# Nanobody contacts on a PABC domain

Target, a PABC domain-containing protein from Ranunculales: MLGEQLYPLVKNIEHDYAGKITGMLLEMDKTEVLHLIESPDALKRKVSEAMDVLQRAGSGTDAADQLGSLSLN

Starting nanobody (VHH): QVQLQESGGGLVQPGGSLRLSCSASGSISSFVLLGWYRQALGKQRELVANILIGGKKNYIDSVKGRFTISRDNAKNMVYLQMNSLKPEDTAVYFCNAVRLSSSSSGPPSDYWGQGTQVTVSS

This is the structural model for those sequences.
């Protein structure tokens, strides 16, 4: 299926998150997924977008956001 | 075109529980990230919890162990079970859904509900 074609392409861009990113991309319209399979530049940009979503989901760690939660004395 | 509508808010005593529901007017299977945010009076909106399409859940430290996010794709529902409620949990709670852009480049799309008030008061 489209996932079997897409996964190796995603893995070449983001090895460690390839499974999660492929799953996210497969929820797009099939026409868009076919375009990603055939266009390396489009795929690279969409993988970057998916990585931003993963980073947003992981923002429960508060390294960069700690400043917003600090109270002044 | 998906519309999100929260329900289940209300007034509850400290230590009490509420279950928030978020109903989508269309399929939620296309959303890569679903979440709950809250905004207390005079404060900025803050993340409470989110759930990735693969099922991984994340929580802010102040609710960890007390709140549980879940999703039901067949019913197009997102839930937030809130236990051991505290006055500091008082806020308007918003459902959020994120979808990848339909173009080859662009930011993800955010969808927001109207919010439901949760008040924790003795």
């Amino acid at each position: 299926m489209l996932g079997e074609q897409l996964y190796p392409l995603v893995k070449n861009i983001e090895h460690d998150y390839a499974g999660k990113i492929t799953g996210m991309l497969l929820e797009m319209d099939k026409t868009e997924v076919l375009h990603l399979i055939e266009s390396p530049d489009a795929l690279k940009r969409k993988v970057s977008e998916a990585m931003d979503v993963l980073q947003r989901a992981g923002s429960g760690t508060d390294a960069a956001d700690q400043l917003g939660s600090l109270s002044l004395n | 075109q998906v519309q999100l509508q929260e329900s289940g808010g209300g007034l509850v005593q400290p230590g009490g529980s509420l279950r928030l529901s978020c109903s989508a007017s269309g399929s939620i299977s296309s959303f890569v990230l679903l979440g709950w945010y809250r905004q207390a009076l005079g404060k900025q909106r803050e993340l409470v919890a989110n759930i990735l399409i693969g099922g991984k859940k994340n929580y802010i430290d102040s609710v960890k162990g007390r709140f549980t996010i879940s999703r039901d794709n067949a019913k197009n529902m997102v839930y937030l079970q809130m236990n051991s409620l505290k006055p500091e949990d008082t806020a308007v709670y918003f459902c959020n859904a994120v979808r990848l852009s339909s173009s080859s480049s662009g930011p993800p799309s955010d969808y927001w509900g109207q919010g439901t008030q949760v008040t924790v008061s003795s």

The site was a mostly helical surface where the target's Met24, Leu25, Met28, Val53, Leu54 and Ala57 offered nonpolar contacts among charged neighbours. The starting nanobody covered it with all three CDR loops. Val32 and Leu33 of CDR1 met the target's Val53, Leu52 of CDR2 lay against its Leu54 and Ala57, and CDR3 reached its Met24, Lys46, Glu49 and Arg56.

All structures and binding outcomes here were predicted by computer, and none was measured. Each step mutated the best design so far, called the parent, and was compared with it. Residues are numbered sequentially along each chain, without an antibody numbering scheme.

## CDR2 and the edge at Lys20

Step 1 changed the binder's lysine 56 to glutamate, and the mutant outperformed the starting design in silico. The lysine had only grazed the target's Lys20, a like charge, whereas the glutamate formed a salt bridge with it. The binder's Asn50 also gained a hydrogen bond to the backbone of target Ala57. Giving Lys20 a compatible partner probably explained the gain, and this design became the parent.

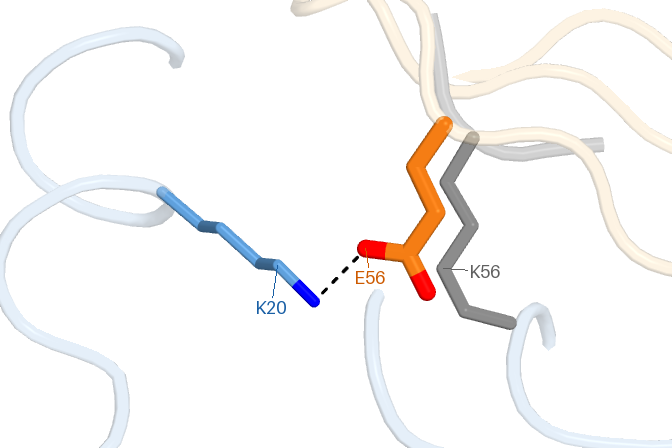
Lysine 56 to glutamate beside target Lys20, with the old side chain in gray, the new one in orange and the target's residues in blue. Only one of the repeated predictions is pictured each time, with dashes for its possible hydrogen bonds; some don't hold up in repeat predictions, and the text doesn't count them.

Step 2 took glutamate 56 to glutamine, which performed about as well as the parent. The salt bridge to target Lys20 became a hydrogen bond. A neutral polar partner apparently sufficed, suggesting that the earlier gain did not depend on a negative charge as such. The parent kept Glu56.

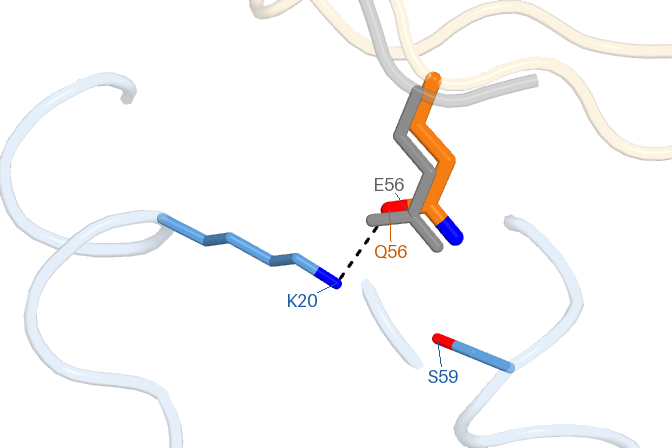
Glutamate 56 to glutamine, with target Lys20 and Ser59.

## The nonpolar contacts at Ala57 and Met24

Step 3 combined leucine 33 to valine with leucine 52 to methionine, and the pair underperformed in silico. Leu33 had rested on the target's Val53, Arg56 and Ala57, and Leu52 on its Leu54 and Ala57. Each replacement retained only Ala57. Elsewhere, the binder's Val32 lost target Val53, and its Asn50 packing and Asn58 hydrogen bond at Ala57 disappeared. New packing by Val98 and Leu100 of CDR3 evidently did not compensate. The cost could not be divided between the mutations, and both leucines stayed.

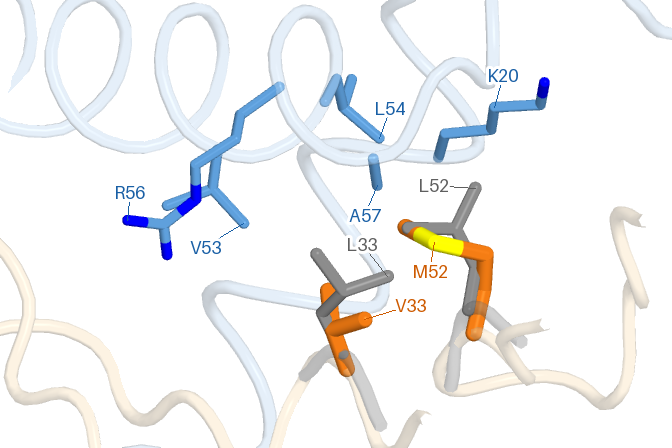
Leucine 33 to valine and leucine 52 to methionine, with target Lys20, Val53, Leu54, Arg56 and Ala57.

In step 4, glutamate 56 to leucine together with leucine 100 to phenylalanine also underperformed. Leu56 could offer target Lys20 neither a salt bridge nor a hydrogen bond, and only brushed it. Leu100 had nestled against the target's Met24, Leu25, Met28 and Glu49, while the larger ring gave up Met24 and reached Lys46 and Ala50. The binder's Val32 lost Met24 as well, and its Leu52 lost Leu54. Either the missing polar partner or the altered packing could have been responsible, and neither mutation was kept.

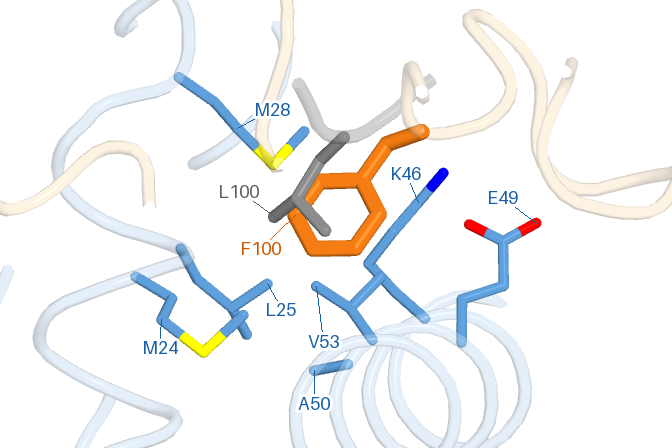
Leucine 100 to phenylalanine among target Met24, Leu25, Met28, Lys46, Glu49, Ala50 and Val53.

## CDR2 at Glu27 and the Ala57 backbone

Step 5, the binder's isoleucine 53 to valine, outperformed the parent in silico. Both side chains lay against the target's Met24 and Glu27, and the only other difference was that binder Val32 left the target's Val53. The contacts did not explain the improvement. Valine was carried forward alongside Glu56.

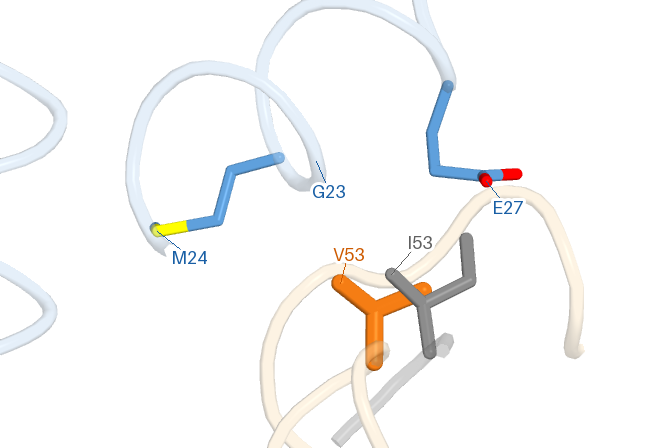
Isoleucine 53 to valine, with target Gly23, Met24 and Glu27.

Changing that valine 53 to tyrosine in step 6 made no clear difference. The tyrosine kept the target's Met24 and Glu27, extended to Gly23 and hydrogen-bonded to the backbone of Lys20 and Met24. Binder Val32 regained target Val53, but the framework's Tyr37 lost its hydrogen bond to target Arg56. The position had room for a ring, so small size alone was unlikely to explain valine's advantage over isoleucine. The parent was unchanged.

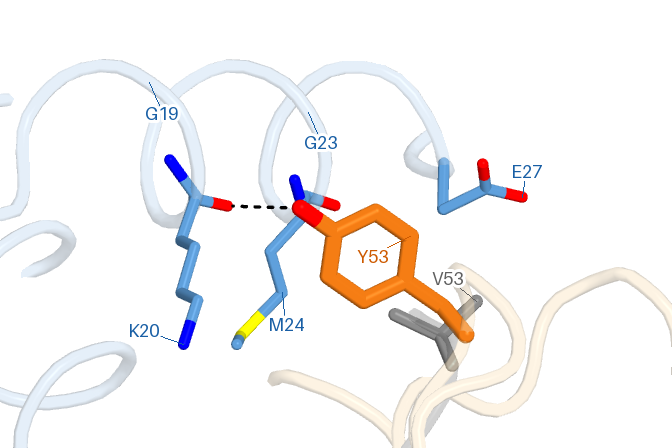
Valine 53 to tyrosine, with target Gly19, Lys20, Gly23, Met24 and Glu27.

Step 7 mutated asparagine 58 to glutamate, and the design underperformed. The asparagine had hydrogen-bonded to the backbone of target Ala57, while the glutamate merely skimmed Ala57 and Ser59. An amide can donate a hydrogen bond to a backbone carbonyl and a charged carboxylate cannot, which was a plausible reason for the loss. Asn58 was retained.

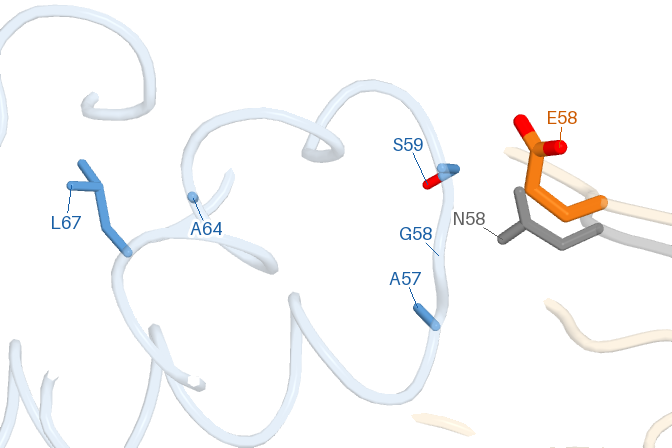
Asparagine 58 to glutamate, with target Ala57, Gly58, Ser59, Ala64 and Leu67.

## CDR3 at Met24 and Leu25

Step 8 paired glutamate 56 to glutamine with leucine 100 to isoleucine, and underperformed by a wide margin. Gln56 again hydrogen-bonded to target Lys20. Ile100 kept the target's Met28 and Glu49 but exchanged Met24 and Leu25 for Lys46 and Ala50. The nanobody shifted on the target, and its Ser101 side chain lost the hydrogen bond to Lys46.

Since Gln56 alone had been harmless in an earlier parent, isoleucine was the likelier cause. It branches closer to the backbone than leucine, and may have fitted this hollow poorly despite being equally large. Both mutations were dropped.

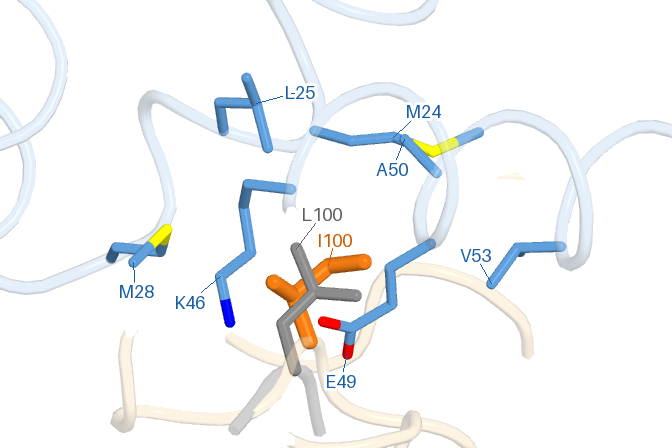
Leucine 100 to isoleucine among target Met24, Leu25, Met28, Lys46, Glu49, Ala50 and Val53.

## The rim at Glu27, Glu49 and Glu32

In step 9, serine 30 to valine left performance essentially level. The serine had made only glancing contact with target Glu27, and the valine found no lasting partner. Little seemed to depend on that touch, and the parent stood.

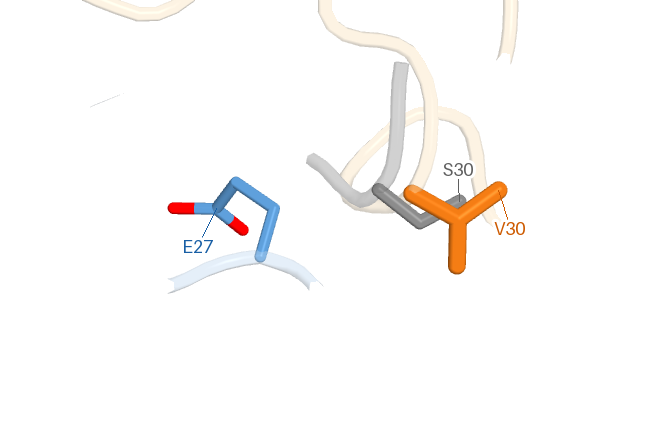
Serine 30 to valine near target Glu27.

Proline 107 to valine, in step 10, likewise matched the parent and was not adopted. Both residues sat at the fringe of target Glu49. The result suggested that CDR3 did not need proline's rigidity at this position.

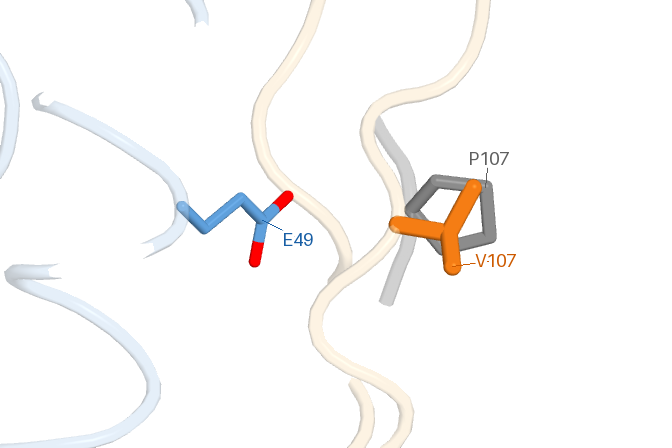
Proline 107 to valine near target Glu49.

Step 11 made two mutations, serine 30 to glycine and proline 107 to threonine, which together outperformed the parent in silico. Like the residues they replaced, Gly30 and Thr107 only grazed the target's Glu27 and Glu49, respectively. The visible gain was nearby, where binder Val32 now packed against Glu27. Both mutations allow more backbone freedom, which may have let the loops settle differently, but neither was tested alone. Both entered the new parent.

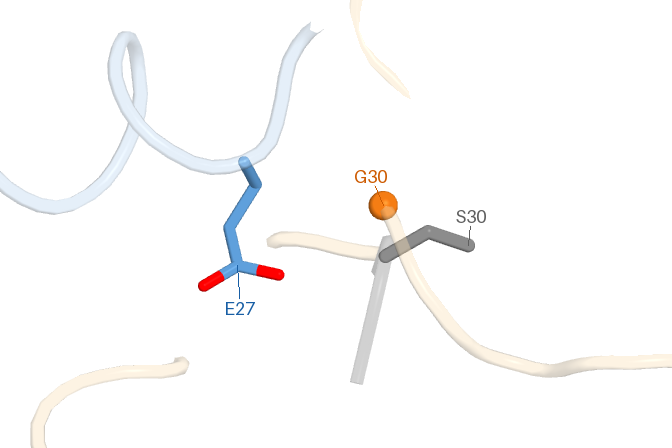
Serine 30 to glycine near target Glu27.

Step 12 changed serine 103 to tyrosine, with no appreciable effect in silico. The serine had lightly touched target Lys46, and the tyrosine leaned on Glu32 instead. Added packing against this charged rim apparently counted for little, so Ser103 remained.

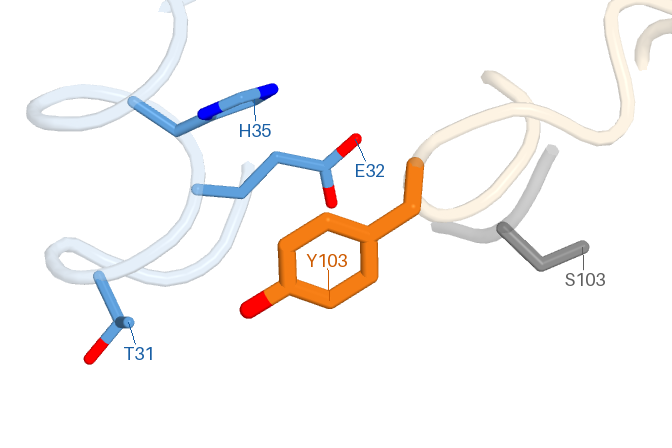
Serine 103 to tyrosine, with target Thr31, Glu32 and His35.

## CDR3 along Lys46 and Glu49

In step 13, glycine 30 to tyrosine with proline 108 to histidine underperformed heavily. Tyr30 only brushed the target's Glu27 and Asp29. His108 preserved the proline's packing on target Glu49 and Val53 and added a backbone hydrogen bond to Glu49. Binder Val32 moved from Glu27 to target Val53, and Leu33 picked up Arg56. These contacts hardly accounted for so large a drop, although losing a glycine and a proline could have changed the shapes the loops preferred. The pair was discarded.

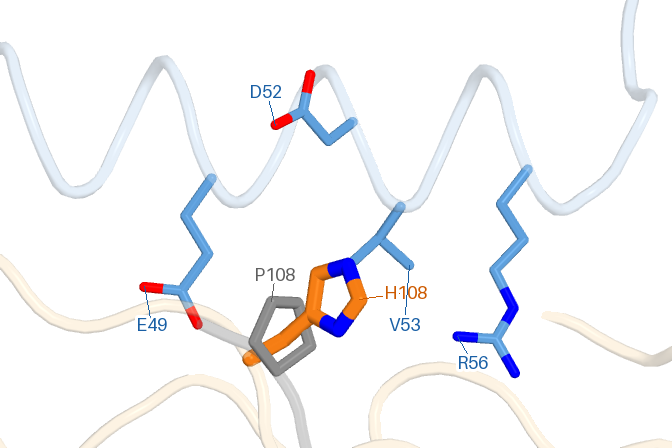
Proline 108 to histidine, with target Glu49, Asp52, Val53 and Arg56.

Step 14 combined the binder's valine 53 to leucine with serine 101 to asparagine, and underperformed the parent. Leu53 touched the target's Met24 and Glu27 as valine had. Ser101 had bonded to target Lys46 and Glu49 through both backbone and side chain, but Asn101 kept only the backbone bonds. Binder Val32 again traded Glu27 for target Val53. The lost hydroxyl bonds were a reasonable suspect, though leucine could also have contributed. Neither mutation was carried on.

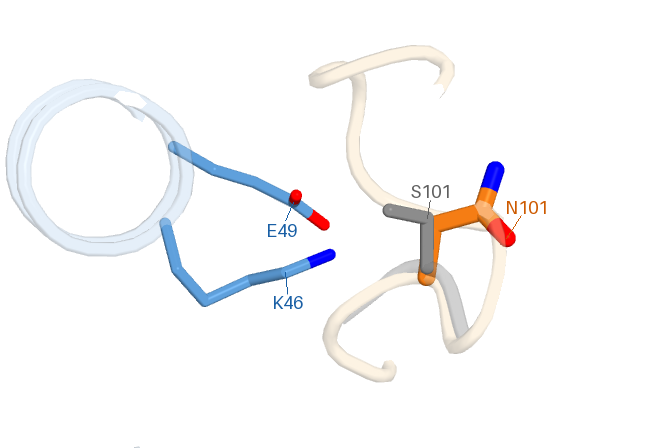
Serine 101 to asparagine, with target Lys46 and Glu49.

Step 15, serine 102 to lysine, came out about even with the parent. The serine had grazed target Glu32, and the lysine passed close to Asp29, Glu32 and Lys46 without forming a salt bridge. The binder's Ser29 gained hydrogen bonds to target Asp29, while Leu100 lost Met24. These changes may have offset each other, and the serine was left in place.

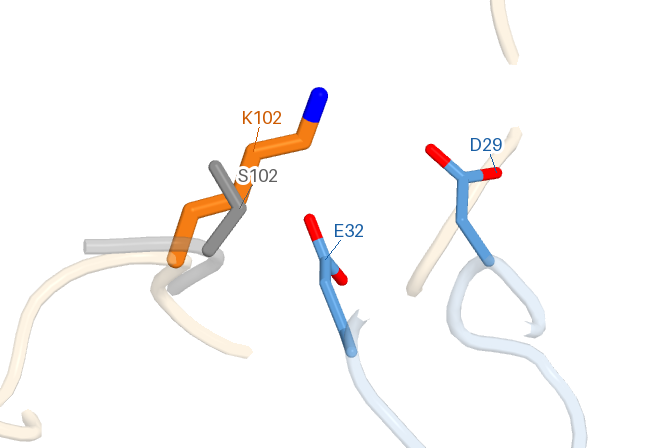
Serine 102 to lysine, with target Asp29 and Glu32.

## CDR1 at Val53 and Glu27

When step 16 changed leucine 33 to tyrosine, the design underperformed in silico. The tyrosine retained the leucine's contacts with target Val53 and Ala57 and added Arg56, so no lost contact explained the result. Taken with the valine in step 3, it hinted that leucine's shape suited this spot, although that earlier mutation had not been made alone. Leu33 stayed.

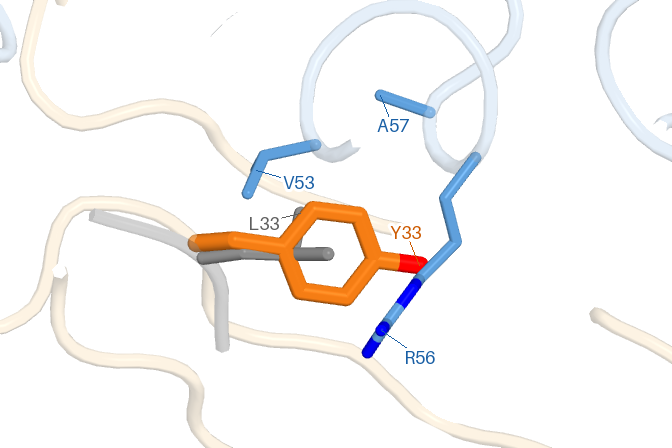
Leucine 33 to tyrosine, with target Val53, Arg56 and Ala57.

Step 17 made glycine 30 to tyrosine on its own, and it underperformed, so glycine was kept. Either residue only skirted target Glu27, leaving the contacts uninformative. The loop may have benefited from glycine's flexibility or lack of bulk. The drop was smaller than in step 13, which had the same parent, implying that His108 had added a cost there.

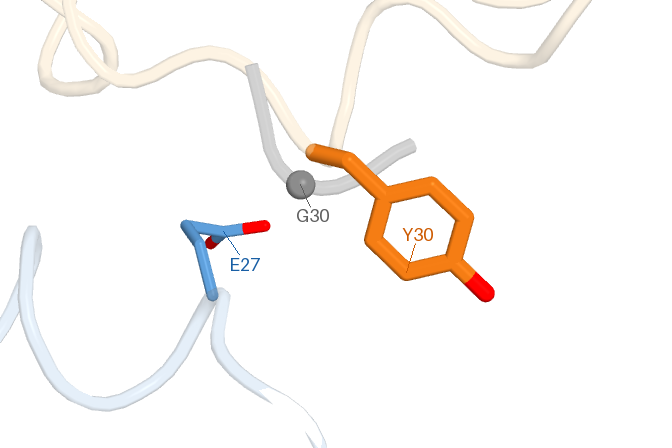
Glycine 30 to tyrosine near target Glu27.

## The whole interface

The best design came from step 11. It carried serine 30 to glycine, isoleucine 53 to valine, lysine 56 to glutamate and proline 107 to threonine. It far outperformed the starting nanobody in silico, and its interface was predicted with confidence.

Final nanobody: QVQLQESGGGLVQPGGSLRLSCSASGSISGFVLLGWYRQALGKQRELVANILVGGEKNYIDSVKGRFTISRDNAKNMVYLQMNSLKPEDTAVYFCNAVRLSSSSSGTPSDYWGQGTQVTVSS

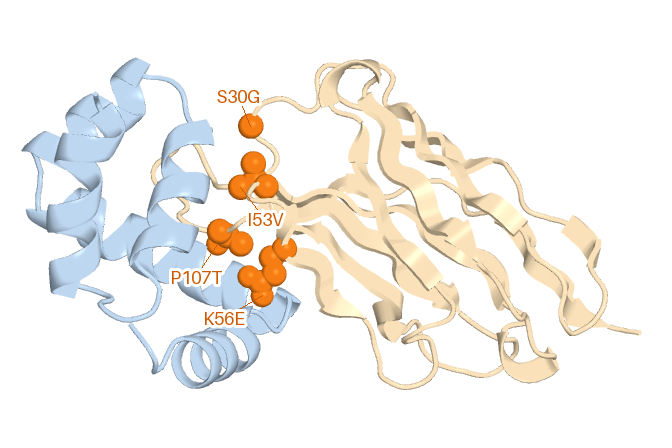
The final complex, with the target in pale blue, the binder in pale orange and the side chains that differ from the start as orange spheres.

## What the predictions favor

The predictions favor a nonpolar centre with well-matched shapes. The binder's Leu100 sat against target Met24, Leu25 and Met28, its Leu33 against Val53 and Ala57, and its Leu52 against Leu54 and Ala57. Every design that replaced one of these leucines underperformed, although only position 33 was changed alone. Binder Val32 and position 53 covered target Met24 and Glu27, with valine or tyrosine preferred at 53. Binder Val98 and Pro108 rested on target Val53.

Around that centre, the models favor specific polar partners: glutamate or glutamine at binder position 56 for target Lys20, asparagine at 58 for the Ala57 backbone, and probably serine at 101 for Lys46 and Glu49. The binder's Asn50 also bonded to the Ala57 backbone, and its Asn96 and Asp110 held target Arg56, but none of these was varied. On the rim, Gly30 and Thr107 helped as a pair, while positions 102 and 103 tolerated the larger residues tried.

The predictions argue against lysine facing target Lys20, glutamate at binder position 58, tyrosine at 30 or 33, and probably isoleucine at 100 and histidine at 108. Extra contacts from a larger side chain were not by themselves a sign of better predicted binding.